The target was an Arrestin-like N-terminal domain-containing protein from Euzebya.

Target sequence: MIVLETDRRVAVVGDVVRARASWQHDKAPKEVRVELRWYTEGRGTRNRGVVDRVVHTADAGPIPPVFEAVLTVPREGPVTYDGSMIRIRWEVHATVDVAWARDPDQSVPLVVRPGVAEDG

Starting minibinder sequence: MSEYKKELLELLELLKRQKPKDKEFDKYYKKIKKEIDDIKEDAKESDYVRALDLIERLMEEFMGYDFEEE

Structure prediction before any mutation:
Amino acid sequence: MIVLETDRRVAVVGDVVRARASWQHDKAPKEVRVELRWYTEGRGTRNRGVVDRVVHTADAGPIPPVFEAVLTVPREGPVTYDGSMIRIRWEVHATVDVAWARDPDQSVPLVVRPGVAEDG
Amino acid sequence: MSEYKKELLELLELLKRQKPKDKEFDKYYKKIKKEIDDIKEDAKESDYVRALDLIERLMEEFMGYDFEEE
């Protein structure tokens, strides 16, 4: 069971998105990842990107059941786009990696807007 | 059909606004723009999808980050 919350659902390129992940599981996880992702939908070749990631591993001790991740929306790259041929979507995605089972995961959508245009 | 051309150009310009500082990006941008501009009035949908594929490759090459992460 993962609960994932973010401090905003809309961000401008360059903004920081703060996420809080909490989880409960019978097994201690080996790793917990919180990622800022974009992906495409529609026609053409499907693409996806992970633009920022916070990872906690059990190598240095048990992973706490609640933690925060600070993720930065890059100034370069795609933004949310709602076209007929292609759509670009963004999300914050959390994964709790447990041995010998399907990893629990959760996503929160994010709308990413372009920054202020410069001299073209 | 011209709606697809308009959409492709719109998307390409959005990517240009958020482009990395990379001269190779500018070269590919110019080539893709010319290909889209040259799409004829009687073009098939597949011609527009091909141009879209070029834009997706541009994103993957210059704006994609960590695809090896599964």

All structures and binding effects described here were predicted by computation, and none was measured.

The first variant carried Y4D, in helix 1 of the binder, where the tyrosine had rested against target M85. It was a better predicted binder and became the working design. D4 kept the M85 contact and added a salt bridge to target R43, so charge pairing probably explained the gain.

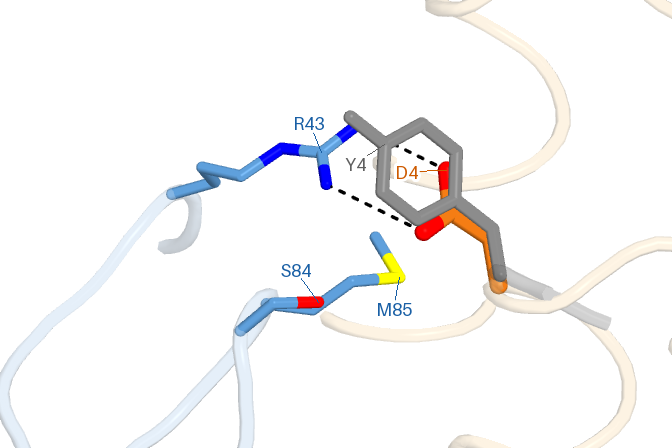
Y4D beside target R43, S84 and M85, with the old side chain in gray, the new one in orange and target residues in blue. In every panel, a dashed line is a polar contact in that particular model; the text goes by what most predictions agree on, which may be fewer bonds.

E24K/D66Y changed a helix 2 residue and one in the binder's C-terminal tail, neither of which held a steady target contact in the working design. Predicted binding was stronger, and both mutations were kept. Y66 lay against target V51 while K24 made no lasting contact, making the new hydrophobic contact the likelier cause.

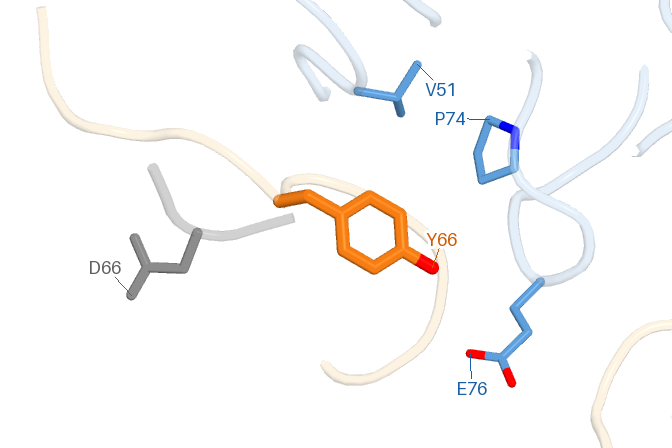
D66Y with target V51, P74 and E76, the old binder overlaid on the new pose.

M59S/E70F replaced a helix 3 methionine that touched target P78 and I88, along with an unengaged terminal glutamate. This variant was a much poorer predicted binder. F70 reached target R48, but S59 lost the methionine's contacts and binder L15 came away from P78. A small polar side chain probably left this hydrophobic patch unfilled.

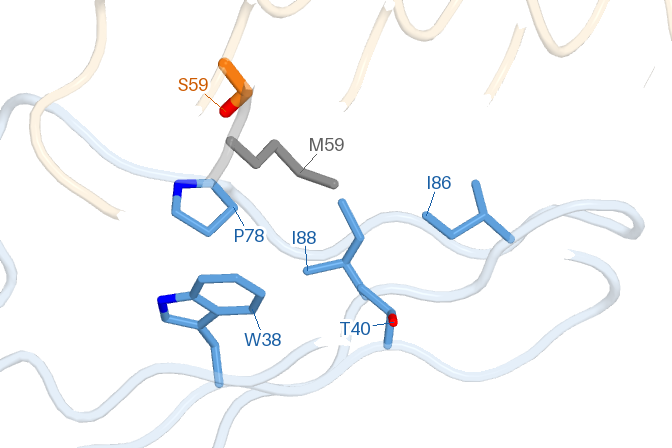
M59S with target W38, T40, P78, I86 and I88.

E56Y/R57V altered neighbors in helix 3. E56 had contacted target G44, T45 and I86 and hydrogen-bonded with T45 and N47, whereas R57 only grazed N47. The predicted effect was negative. Y56 lay against target T40, T45 and N47 without those hydrogen bonds or the I86 contact, and V57 was unengaged. The ring may have fitted this site less well than glutamate.

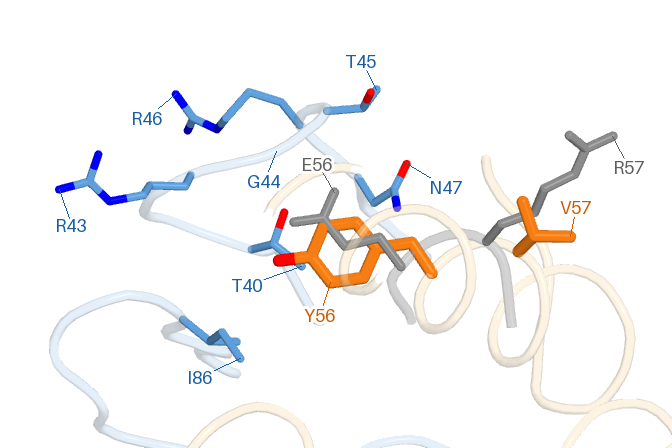
E56Y/R57V with target T40, G44, T45, N47 and I86.

In E7Y/Y65L, the helix 1 glutamate had nestled against target Y81, G83, S84 and M85, hydrogen-bonding to S84 and the backbone from S84 to I86. The tail tyrosine had touched target G49. The variant was expected to be a far weaker binder. It could not be placed reliably on the target, plausibly because tyrosine cannot reproduce a carboxylate's grip on backbone NH groups.

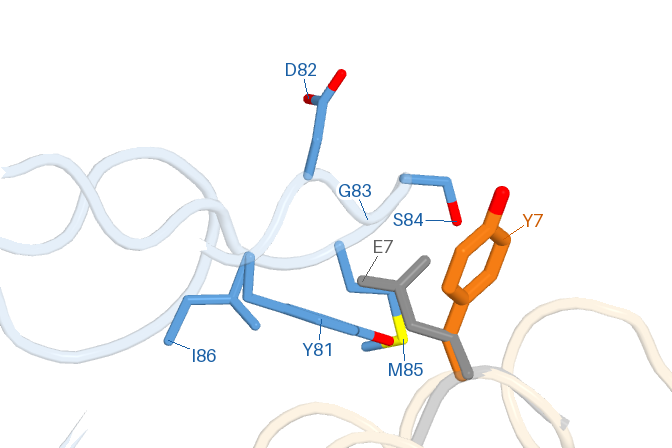
E7Y with target Y81, G83, S84, M85 and I86.

E7F/M63N changed the same glutamate and a tail methionine that lay against target E76 and G77. The pair was predicted to be severely damaging. Again no dependable binding arrangement emerged. Phenylalanine's side chain cannot make the hydrogen bonds of E7, although M63N may also have contributed.

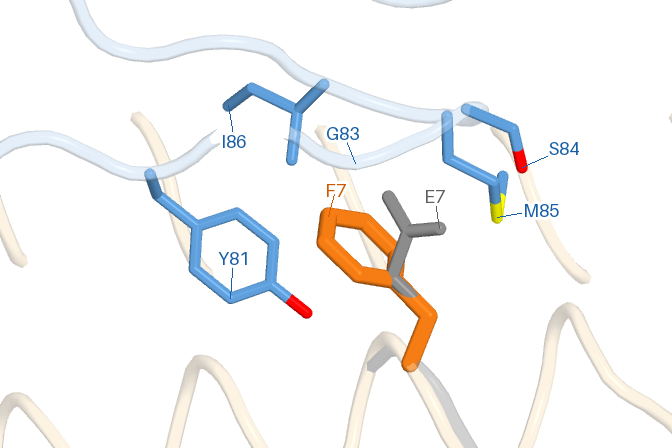
E7F with target Y81, G83, S84, M85 and I86, the variant overlaid on the earlier design's pose.

L14F/E56A combined a change to the helix 1 leucine touching target V79 with truncation of the glutamate beside target T45 and I86. Predicted binding was much weaker. F14 reached both V79 and target P114, but A56 contacted only target N47. Binder E10 also lost target Y81, and E7 its bond to the I86 backbone, suggesting that helix 1 was disturbed as well.

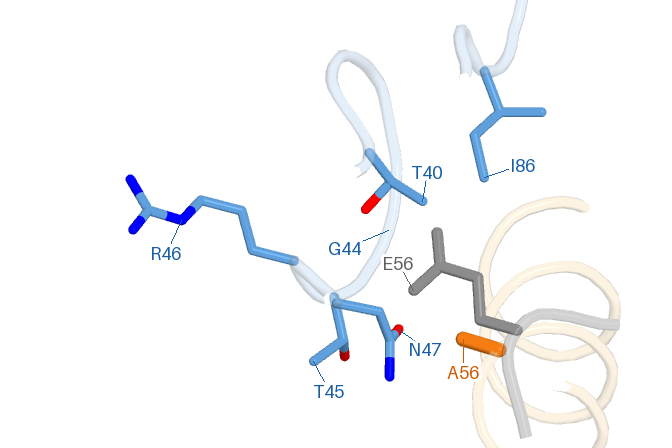
E56A with target T40, G44, T45, N47 and I86.

L14Y/L15N replaced adjacent helix 1 leucines that covered target V79 and P78, respectively. The predicted effect was strongly negative. The position of the binder became uncertain, so no new contacts could be assigned. Extra bulk at 14, polarity at 15, or both may have spoiled the hydrophobic fit.

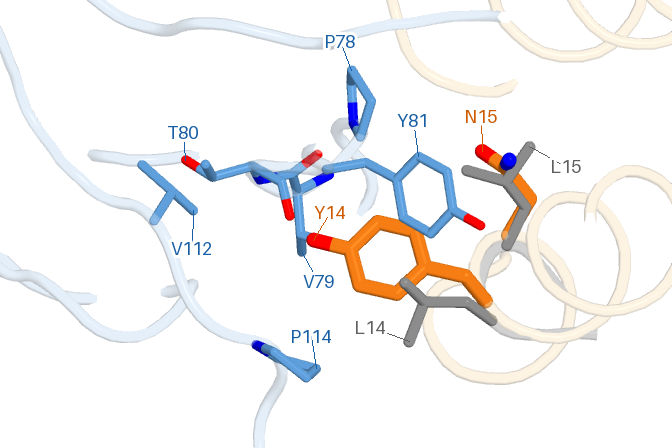
L14Y/L15N with target P78, V79, Y81 and P114, the variant overlaid on the earlier design's pose.

L8F/E70D changed a helix 1 leucine in contact with target M85 and the free terminal glutamate. The result was a far poorer predicted binder. F8 still touched M85 and D70 remained unengaged, but binder D4 lost its salt bridge, and E7 lost its contacts with M85's surface and the I86 backbone. The larger ring probably crowded this region.

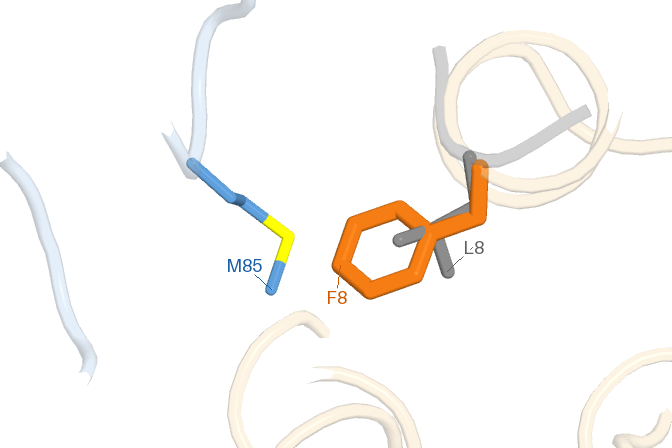
L8F with target M85.

E56D/E69D shortened the helix 3 glutamate beside target G44, T45 and I86 and a tail glutamate with no steady partner. This variant was expected to be a weaker binder. D56 kept hydrogen bonds with target T45 and N47 but lost the close fit against G44, T45 and I86, while D69 stayed free. Side-chain length, and not just charge, appeared to matter at 56.

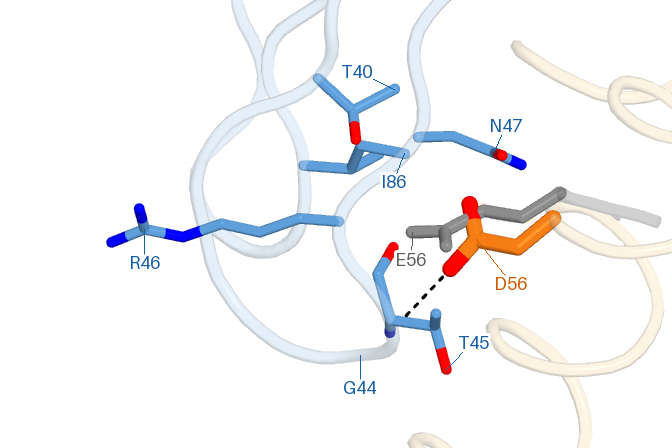
E56D with target T40, G44, T45, N47 and I86.

E45F/Y66N replaced a helix 3 glutamate paired with target R43 and the tail tyrosine on target V51. Predicted binding was weaker. F45 touched R43 and target M85, but neither it nor binder D4 formed a salt bridge to R43, and N66 was unengaged. Either the lost charge pairing or the lost ring at 66 could have been responsible.

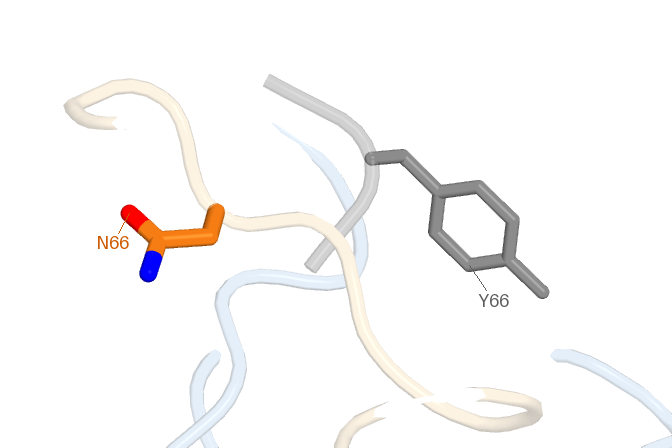
Y66N, with the old binder overlaid on the new pose and no target residue near enough to draw.

E60K/G64S changed a helix 3 glutamate without steady contacts and a tail glycine that brushed target W38 and V51. The pair was predicted to be advantageous and entered the working design. S64 met target G49 and hydrogen-bonded to the V50 backbone, while K60 only skimmed target W38, N47 and R48. Binder E56 shifted from target G44 and T45 to a hydrogen bond with T40. Better anchoring of the tail was a plausible cause, though the mutations were not separated.

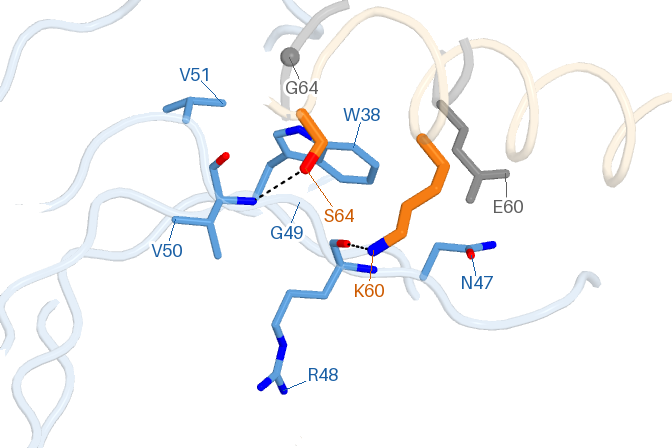
E60K/G64S with target W38, N47, R48, G49, V50 and V51.

E7R/P20F altered the glutamate bonded to the target's S84–I86 backbone and a loop proline touching target E76. The predicted effect was negative and large. R7 made only a backbone hydrogen bond to target Y81, F20 had no steady partner, and the D4 salt bridge disappeared. Like the aromatic replacements, arginine probably failed to supply the hydrogen-bond acceptors needed at position 7.

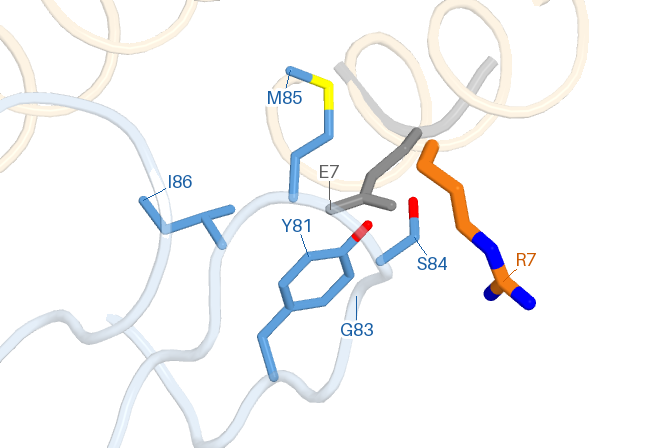
E7R with target Y81, G83, S84, M85 and I86.

Y66L changed only the tail tyrosine, which by then lay against target V50, D52 and R53. It gave a poorer predicted binder. L66 held no steady contact, and binder S64 lost its bond to V50. Hydrophobicity alone therefore seemed insufficient, and the broad ring may have held the tail against this strand.

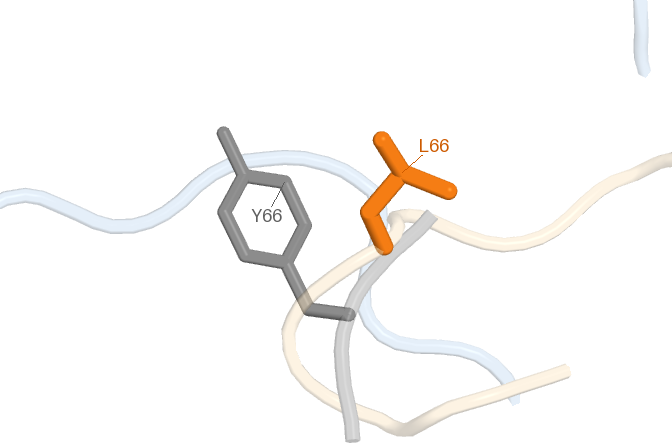
Y66L, with the old binder overlaid on the new pose and no target residue near enough to draw.

In E56A/K60R, the glutamate had hydrogen-bonded to target T40 and N47 and touched I86, while the lysine sat loosely near target W38, N47 and R48. The combination was predicted to be damaging. R60 was just as peripheral, but A56 touched only N47, and binder L52 lost target G44. Removal of the glutamate was the likelier cause.

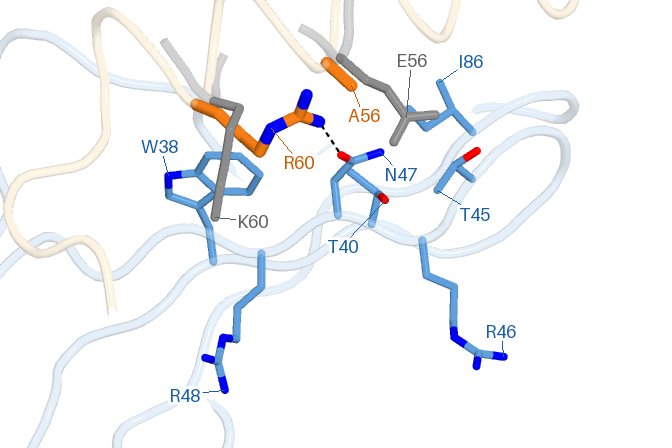
E56A/K60R with target W38, T40, N47, R48 and I86.

K21N changed a loop lysine that had no steady target contact. It was predicted to be tolerated, with essentially no change, and was not kept. N21 was also unengaged. A new salt bridge from binder K19 to target E76 may have offset contacts lost by binder Q18 and P20.

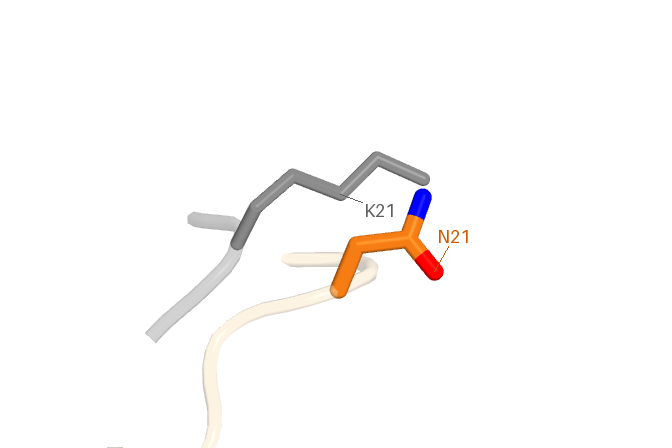
K21N, with the old binder overlaid on the new pose and no target residue near enough to draw.

Q18R replaced a helix 1 glutamine that touched target V13 and P114 and hydrogen-bonded to the backbones of target G77 and G115. The variant was expected to be a stronger binder and was retained. R18 kept only the P114 contact and the backbone-to-backbone bond with G77, and binder P20 left target E76. These contacts did not explain the gain.

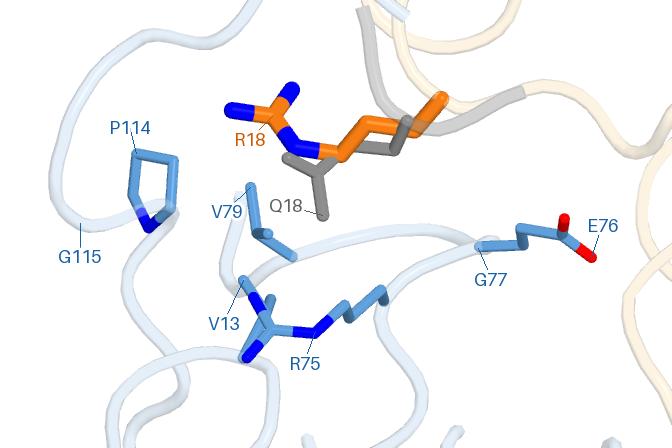
Q18R with target V13, E76, G77, P114 and G115.

The best design carried Y4D/Q18R/E24K/E60K/G64S/D66Y. It was a far better predicted binder than the starting sequence, and its interface was modelled with confidence.

Final sequence: MSEDKKELLELLELLKRRKPKDKKFDKYYKKIKKEIDDIKEDAKESDYVRALDLIERLMKEFMSYYFEEE

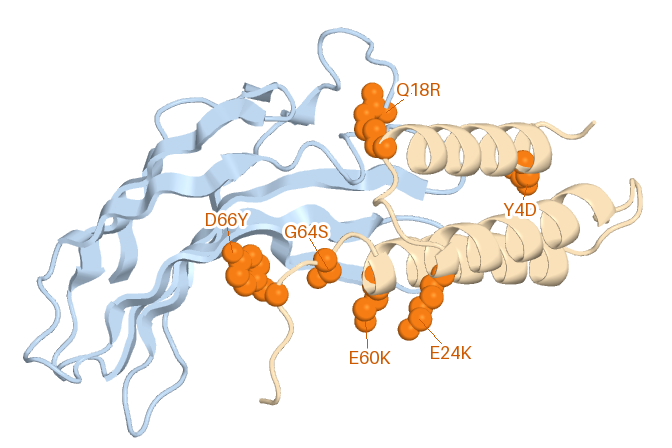
The final complex, with the target in pale blue, the binder in pale orange and side chains that differ from the start as orange spheres.

Overall, the predictions favored a binder with glutamate at 7 to grip the target's S84–I86 backbone, and acidic residues at 4 and 45 to pair with target R43. They favored leucines at 8, 14 and 15 and methionine at 59 over the hydrophobic surface of target P78, V79, M85 and I88, and a full-length glutamate at 56 reaching target T40, N47 and I86. In the tail, they favored serine at 64 and tyrosine at 66 along target G49–R53. Arginine at 18 was also preferred, for unclear reasons.

The predictions disfavored aromatic or basic residues at 7, larger rings at 8 and 14, small polar residues at 15 and 59, shorter or aromatic side chains at 56, and loss of the ring at 66. Most of these preferences were inferred from paired mutations, and only Y4D, Q18R, Y66L and the neutral K21N were evaluated alone.